# A minibinder for a bacterial mRNA interferase

The starting design is a helical minibinder of 71 residues that sits against a bacterial mRNA interferase. Every structure and binding outcome here is computed, and none is measured in an experiment.

Target sequence: MKEDWIYKRGDLYYANLNPYFGSEQGGTRPVLVLQNNVGNFFCPTLIVAPLTSKWIKKKEQPTHYALESVPELGLKSVVLLEQIKTIDKRRVLSYIGRVSREEMRAIDDALQVSLDIHIPEEMEAP

Starting design: SEEERLKRRLVKYIDSMDEEEAKIFLLQAYEQVSSLILTVLEAAKEVSKSNPGFPNLGAYAEELLEKVRAQ

Modelled complex:
Amino acid sequence: MKEDWIYKRGDLYYANLNPYFGSEQGGTRPVLVLQNNVGNFFCPTLIVAPLTSKWIKKKEQPTHYALESVPELGLKSVVLLEQIKTIDKRRVLSYIGRVSREEMRAIDDALQVSLDIHIPEEMEAP
Amino acid sequence: SEEERLKRRLVKYIDSMDEEEAKIFLLQAYEQVSSLILTVLEAAKEVSKSNPGFPNLGAYAEELLEKVRAQ
């Protein structure tokens, strides 16, 4: 049952993103969970980025990341970090797999570019 | 009680992590959900006592608890 799924940052799920408008990535597709785990536990919603397998090699964008650590995807897929969105947990259809920690660190870099976020090193201290 | 039900859910959630993830979760909960932090820390201590995969989580939870009490 999808109510019994334990959502964690880095998880991949198929989700229904319909309806959508214009250039939004819609339809039933894989999404990557980007929300922190406090949000994943306490909120009825998830913050996600959609994946696409229809990417074009010559279009190199700093906000795209091609996943390599999830063989369960079956097709080479790209995370679109410029198209993050909030979805209700009820949109989730099935679990796919989980992105490795190494790839999630690279995805974090692309997410920071997409959102114009800069994190000074000294802010990591208690 | 609602608090015991929440604690049960938190134990299951934390137990589904590895210890590094669990420590990050505790710190983020400490920063973000101050009204519920005591329940989160108690759940973490329970996981540490019952699961040998979390040898340091209980000590970390106590460290955060001391910071809560100092405020």

The binder's first helix lays Leu6, Arg9, Leu10 and Tyr13 against target Phe41, while Lys12, Tyr13 and Ser16 meet the target loop spanning Ile6 to Lys8. Binder Asp18, Glu20 and Glu21 pair with target arginines. Further along, binder Phe25, Gln28, Gln32, Val33 and Leu36 cover a patch formed by target Asn36, Asn37, Val38 and Phe42.

Each step mutates the running best, initially this design, and is compared with it.

## The salt bridges and the surface around target Asn37

Binder Glu21, in the second helix, forms a salt bridge with target Arg98. Does E21Q help or harm predicted binding?

Neither, really, and it is not kept. Gln21 rests against target Arg101 instead, and binder Met17 shifts from target Asn37 to Lys8. The salt bridge may be worth little, or the new contacts may offset its loss.

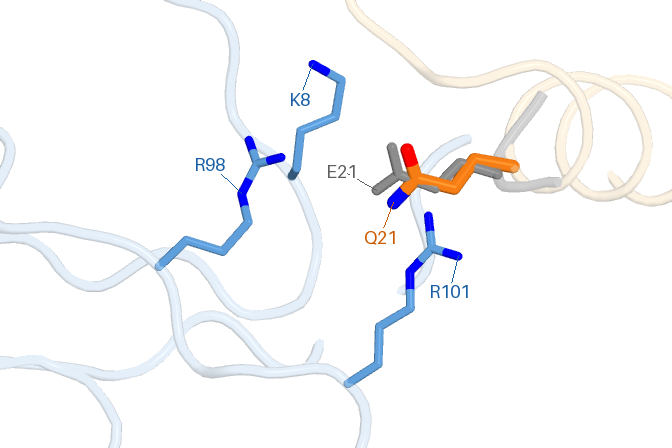
E21Q near target Lys8, Arg98 and Arg101, with the old side chain gray, the new one orange and target residues blue. Dashes in these pictures mark polar contacts in a single prediction; the text goes by what most predictions agree on, which may be fewer bonds.

Binder Arg9 lies against target Phe41. Binder Tyr13 touches target Ile6, Lys8, Asn37 and Phe41, and hydrogen-bonds to the backbones of Tyr7 and Asn37 and to the Asn37 side chain. Does R9I/Y13L leave binding unchanged?

No, predicted binding falls sharply, and the pair is dropped. The binder can no longer be placed reliably on the target. Leucine lacks tyrosine's ring and hydroxyl, a likely cause, though the effect of R9I cannot be separated.

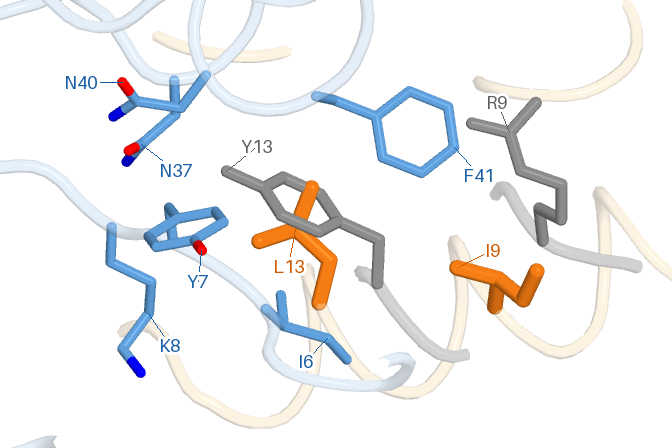
R9I/Y13L with target Ile6, Tyr7, Lys8, Asn37, Asn40 and Phe41.

Binder Gln28, in the second helix, touches target Asn36. Does modelled binding survive Q28R intact?

Yes, intact but no better, so Gln28 stays. Arg28 leans on target Val38 instead. Both side chains are long and flexible, and one modest contact probably substitutes for another.

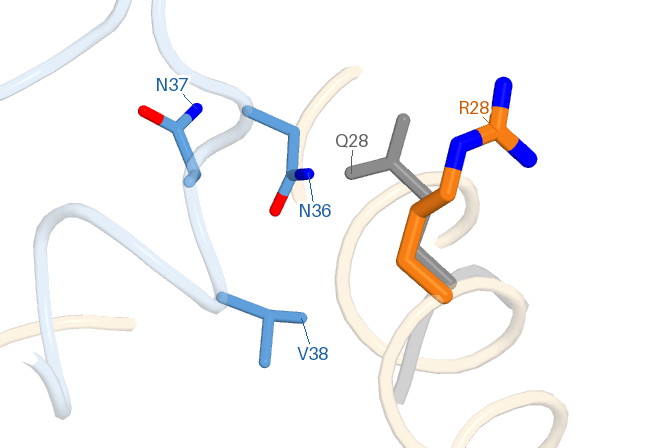
Q28R beside target Asn36, Asn37 and Val38.

Binder Tyr13 bridges the target's Ile6 loop and Asn37 helix, while binder Asp18, in the loop after the first helix, forms a salt bridge with target Arg101. What does Y13I/D18W do to affinity?

It greatly reduces predicted affinity, and neither mutation is kept. No dependable bound arrangement emerges. Isoleucine cannot supply tyrosine's side-chain hydrogen bonds, and tryptophan replaces a charge with bulk. Either could matter, but the loss of Tyr13 is common to this collapse and the earlier one.

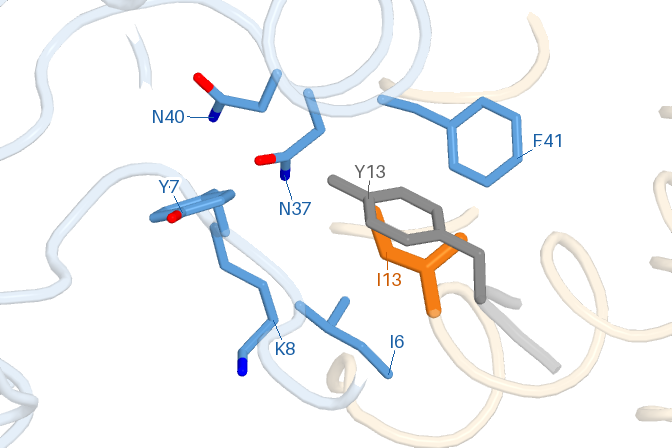
Y13I with target Ile6, Tyr7, Lys8, Asn37, Asn40 and Phe41.

Binder Phe25, in the second helix, covers target Asn37 and Val38. Would you expect F25Y to loosen the binder's hold?

Yes, the computed hold loosens, so Phe25 stays. Tyr25 meets the same residues, but binder Met17 loses target Asn37 and binder Val33 loses target Val38. Accommodating the added hydroxyl may nudge the surrounding interface out of place.

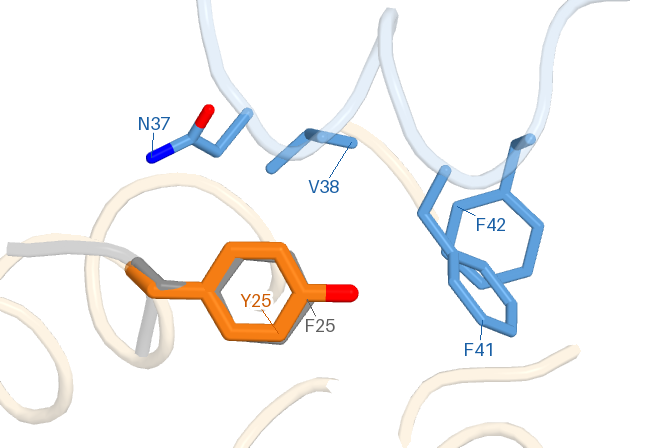
F25Y with target Asn37, Val38, Phe41 and Phe42.

## The third helix and the target's phenylalanines

Binder Thr39, in the third helix, has no lasting contact with the target. In which direction does T39I push predicted binding?

Upward, and T39I joins the running best. Ile39 makes no lasting contact either, so the interface does not explain the gain. Isoleucine is more hydrophobic and suits a helix better than threonine, which might steady the binder's fold.

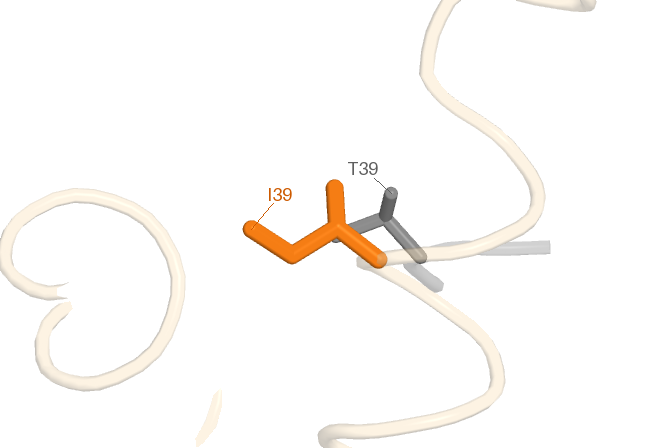
T39I, with no target residue near enough to be drawn.

Binder Ser34, at the start of the third helix, also lacks a regular partner on the target. Does S34N help or harm?

It harms predicted binding and is set aside. Asn34 finds no partner, and neighboring binder Val33 loses its contact with target Val38. A small local shift at the start of the helix could be responsible.

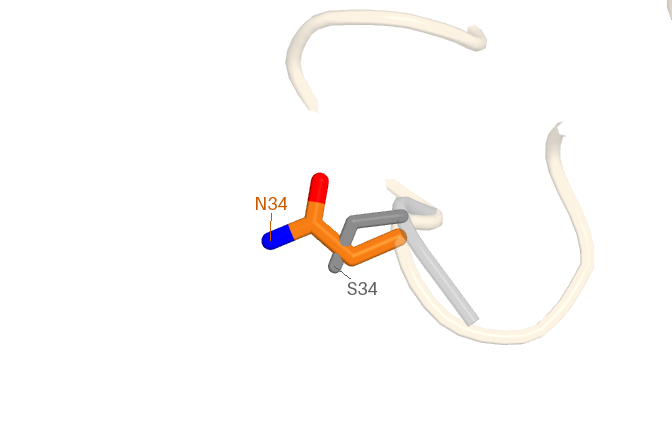
S34N, with no target residue within drawing distance.

In the binder's third helix, Leu36 rests on target Phe42, while Lys49 has no persistent target contact. Does L36D/K49G leave binding unchanged?

No, computed binding goes up, and both mutations are carried forward. Asp36 still touches target Phe42, and binder Val40 now joins it, while binder Ser16 and Val33 lose contact with target Ile6 and Val38, respectively. Aspartate is an unusual partner for an aromatic ring, so the gain may reflect the helix settling differently against it. Neither mutation can be credited alone.

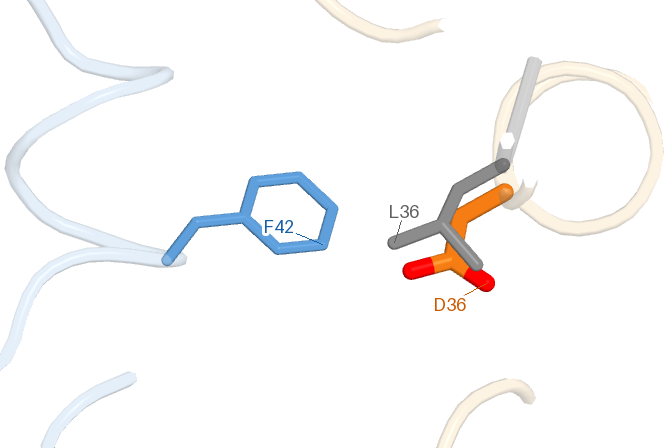
L36D beside target Phe42.

Binder Leu10, in the first helix, presses against target Phe41. Does binding survive L10V intact?

Yes, the prediction is about the same, and the running best keeps leucine. Val10 still reaches target Phe41, suggesting that a smaller hydrophobic side chain is enough here.

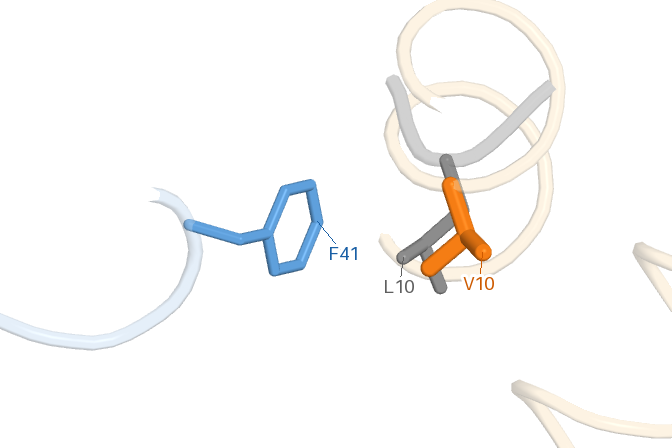
L10V beside target Phe41.

Binder Lys12, in the first helix, by now has no consistent target contact, and binder Val40 sits on target Phe42. What does K12P/V40L do to predicted affinity?

It reduces it, and the pair is discarded. Pro12 only grazes target Ile6. Leu40 keeps the contact with target Phe42, but binder Asp36 loses it. Proline lacks the backbone hydrogen bond donor that a helix needs, and leucine may crowd Asp36, so either could contribute.

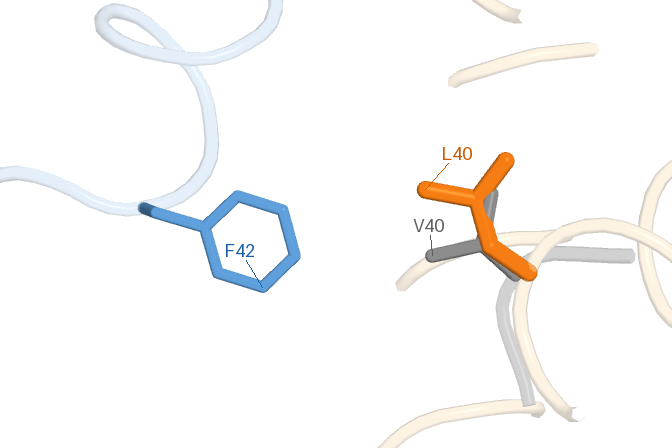
V40L beside target Phe42.

## Around target Val38 and Phe42

Binder Gln32, at the end of the second helix, touches target Val38. Would you expect Q32M to loosen the hold?

No, it tightens the modelled hold, and Q32M enters the running best. Met32 keeps target Val38 and also reaches Asn36. A flexible, nonpolar side chain probably suits valine's methyl groups better than an amide does.

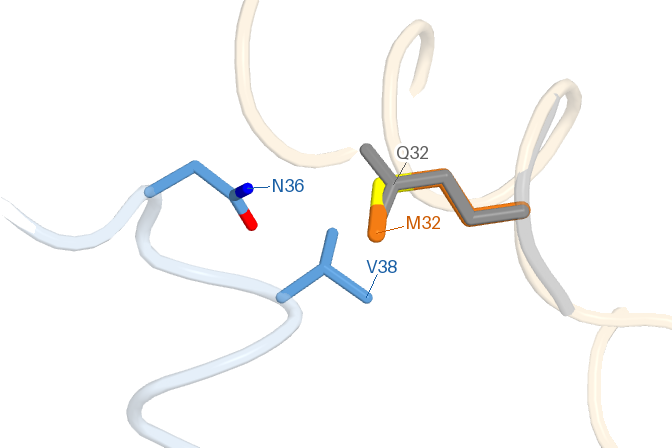
Q32M with target Asn36 and Val38.

Binder Ser34 still has no regular target partner, but Met32 and Asp36 now flank it. In which direction does S34N push binding in this setting?

Nowhere; predicted binding stays put, and serine remains. Asn34 and binder Leu10 both gain contact with target Phe42, while binder Val33 loses it. The contact between binder Val33 and target Val38 that this mutation disrupted earlier is already gone, which may explain why it now costs nothing evident.

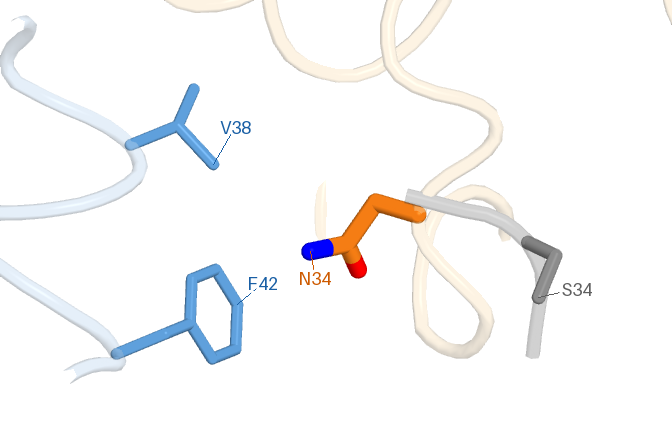
S34N with target Val38 and Phe42, the old binder overlaid on the new pose.

Binder Val40 lies against target Phe42. Does V40I help or harm computed binding?

Neither, really, and it is not adopted. Ile40 holds the same contact, while binder Met32 loses target Asn36 and binder Val33 loses Phe42. The extra carbon seems to rearrange nearby packing without net benefit.

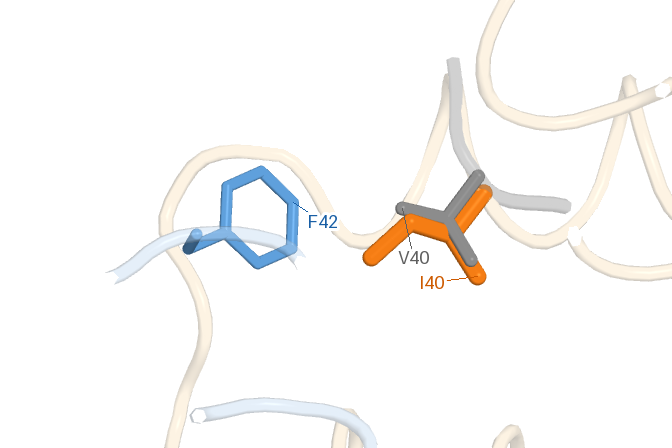
V40I beside target Phe42.

## Along the first and second helices

Binder Arg8, in the first helix, makes no sustained contact with the target. Does R8E leave predicted binding unchanged?

Yes, essentially unchanged, so Arg8 stays. Glu8 does not engage the target either, which is probably why even a reversal of charge is tolerated.

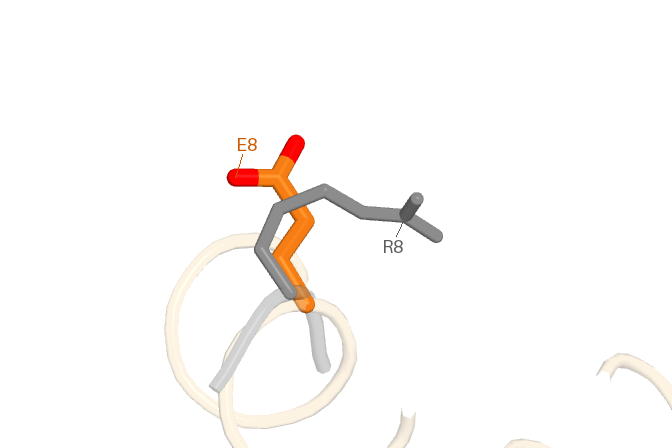
R8E, with no target residue close enough to show.

Binder Tyr13 retains its packing and its hydrogen bonds to target Tyr7 and Asn37, and binder Glu21 still pairs with target Arg98. Does binding survive Y13F/E21Q intact?

No, it is predicted to weaken, and the pair is rejected. Phe13 still touches target Ile6, Asn37 and Phe41, but the hydrogen bonds vanish, and both it and binder Met17 lose target Lys8. Gln21 merely brushes target Arg98 and Arg101. E21Q alone was neutral in the starting design, so the missing hydroxyl is the likelier cause. Keeping the ring may explain why the loss is milder than in the pairs containing Y13L or Y13I.

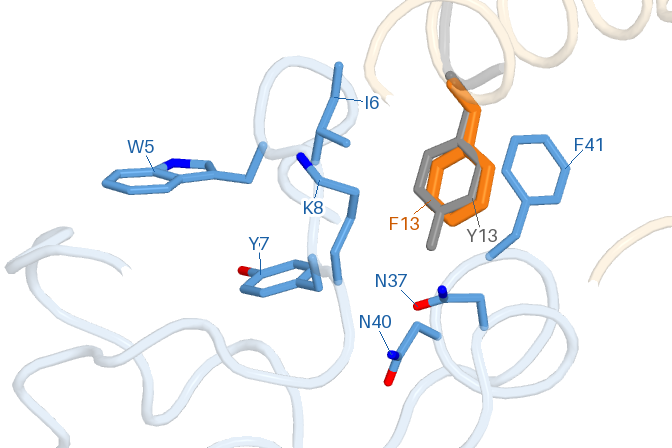
Y13F with target Trp5, Ile6, Tyr7, Lys8, Asn37, Asn40 and Phe41.

Binder Leu27, in the second helix, has no stable contact with the target. What does L27W do to affinity?

It leaves predicted affinity alone and is not kept. Trp27 gains no stable contact, so its large ring apparently adds nothing to the interface.

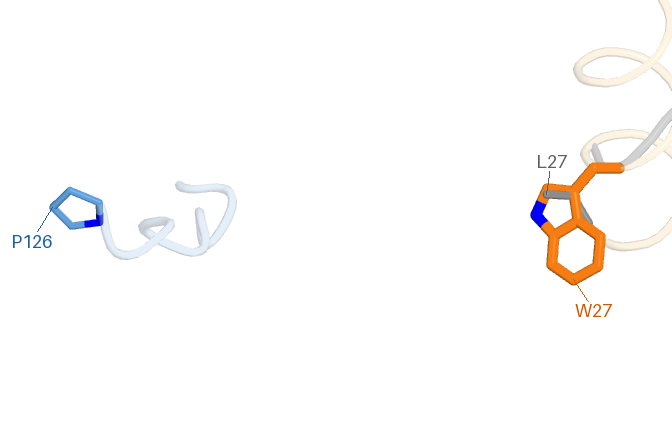
L27W with target Pro126.

## The whole interface

The best design overall carries Q32M/L36D/T39I/K49G and is predicted to bind far better than the start.

Final design: SEEERLKRRLVKYIDSMDEEEAKIFLLQAYEMVSSDILIVLEAAKEVSGSNPGFPNLGAYAEELLEKVRAQ

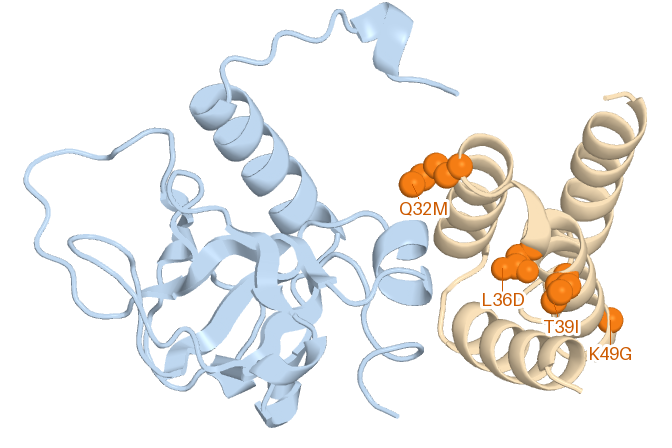
The final complex, with the target pale blue, the binder pale orange and side chains that differ from the start as orange spheres.

The predictions favor a tyrosine at binder position 13, with its ring between the target's Ile6 loop and Phe41 and its hydroxyl bonded to target Tyr7 and Asn37. Every variant replacing it fares worse, although each carries a second mutation. Binder Leu6, Arg9 and Leu10 complete the cover over target Phe41, with valine also acceptable at 10.

Over target Asn36 to Val38, the predictions favor nonpolar side chains: phenylalanine at binder position 25 and methionine at 32. Target Phe42 is met by binder Val33, Asp36 and Val40, with isoleucine tolerated at 40 and the aspartate supported only together with Gly49. Isoleucine is preferred to threonine at 39, perhaps for the binder's own fold. Acidic binder residues 18, 20 and 21 complement target Arg101 and Arg98, though the charge at 21 appears dispensable. Binder positions 8, 27 and 28 tolerate the substitutions tried.

The predictions argue against removing the ring or hydroxyl at binder position 13, adding a hydroxyl at 25 and, less certainly, placing proline in the first helix. Asparagine at 34 is harmful or neutral depending on the rest of the design, so serine is the safer choice there.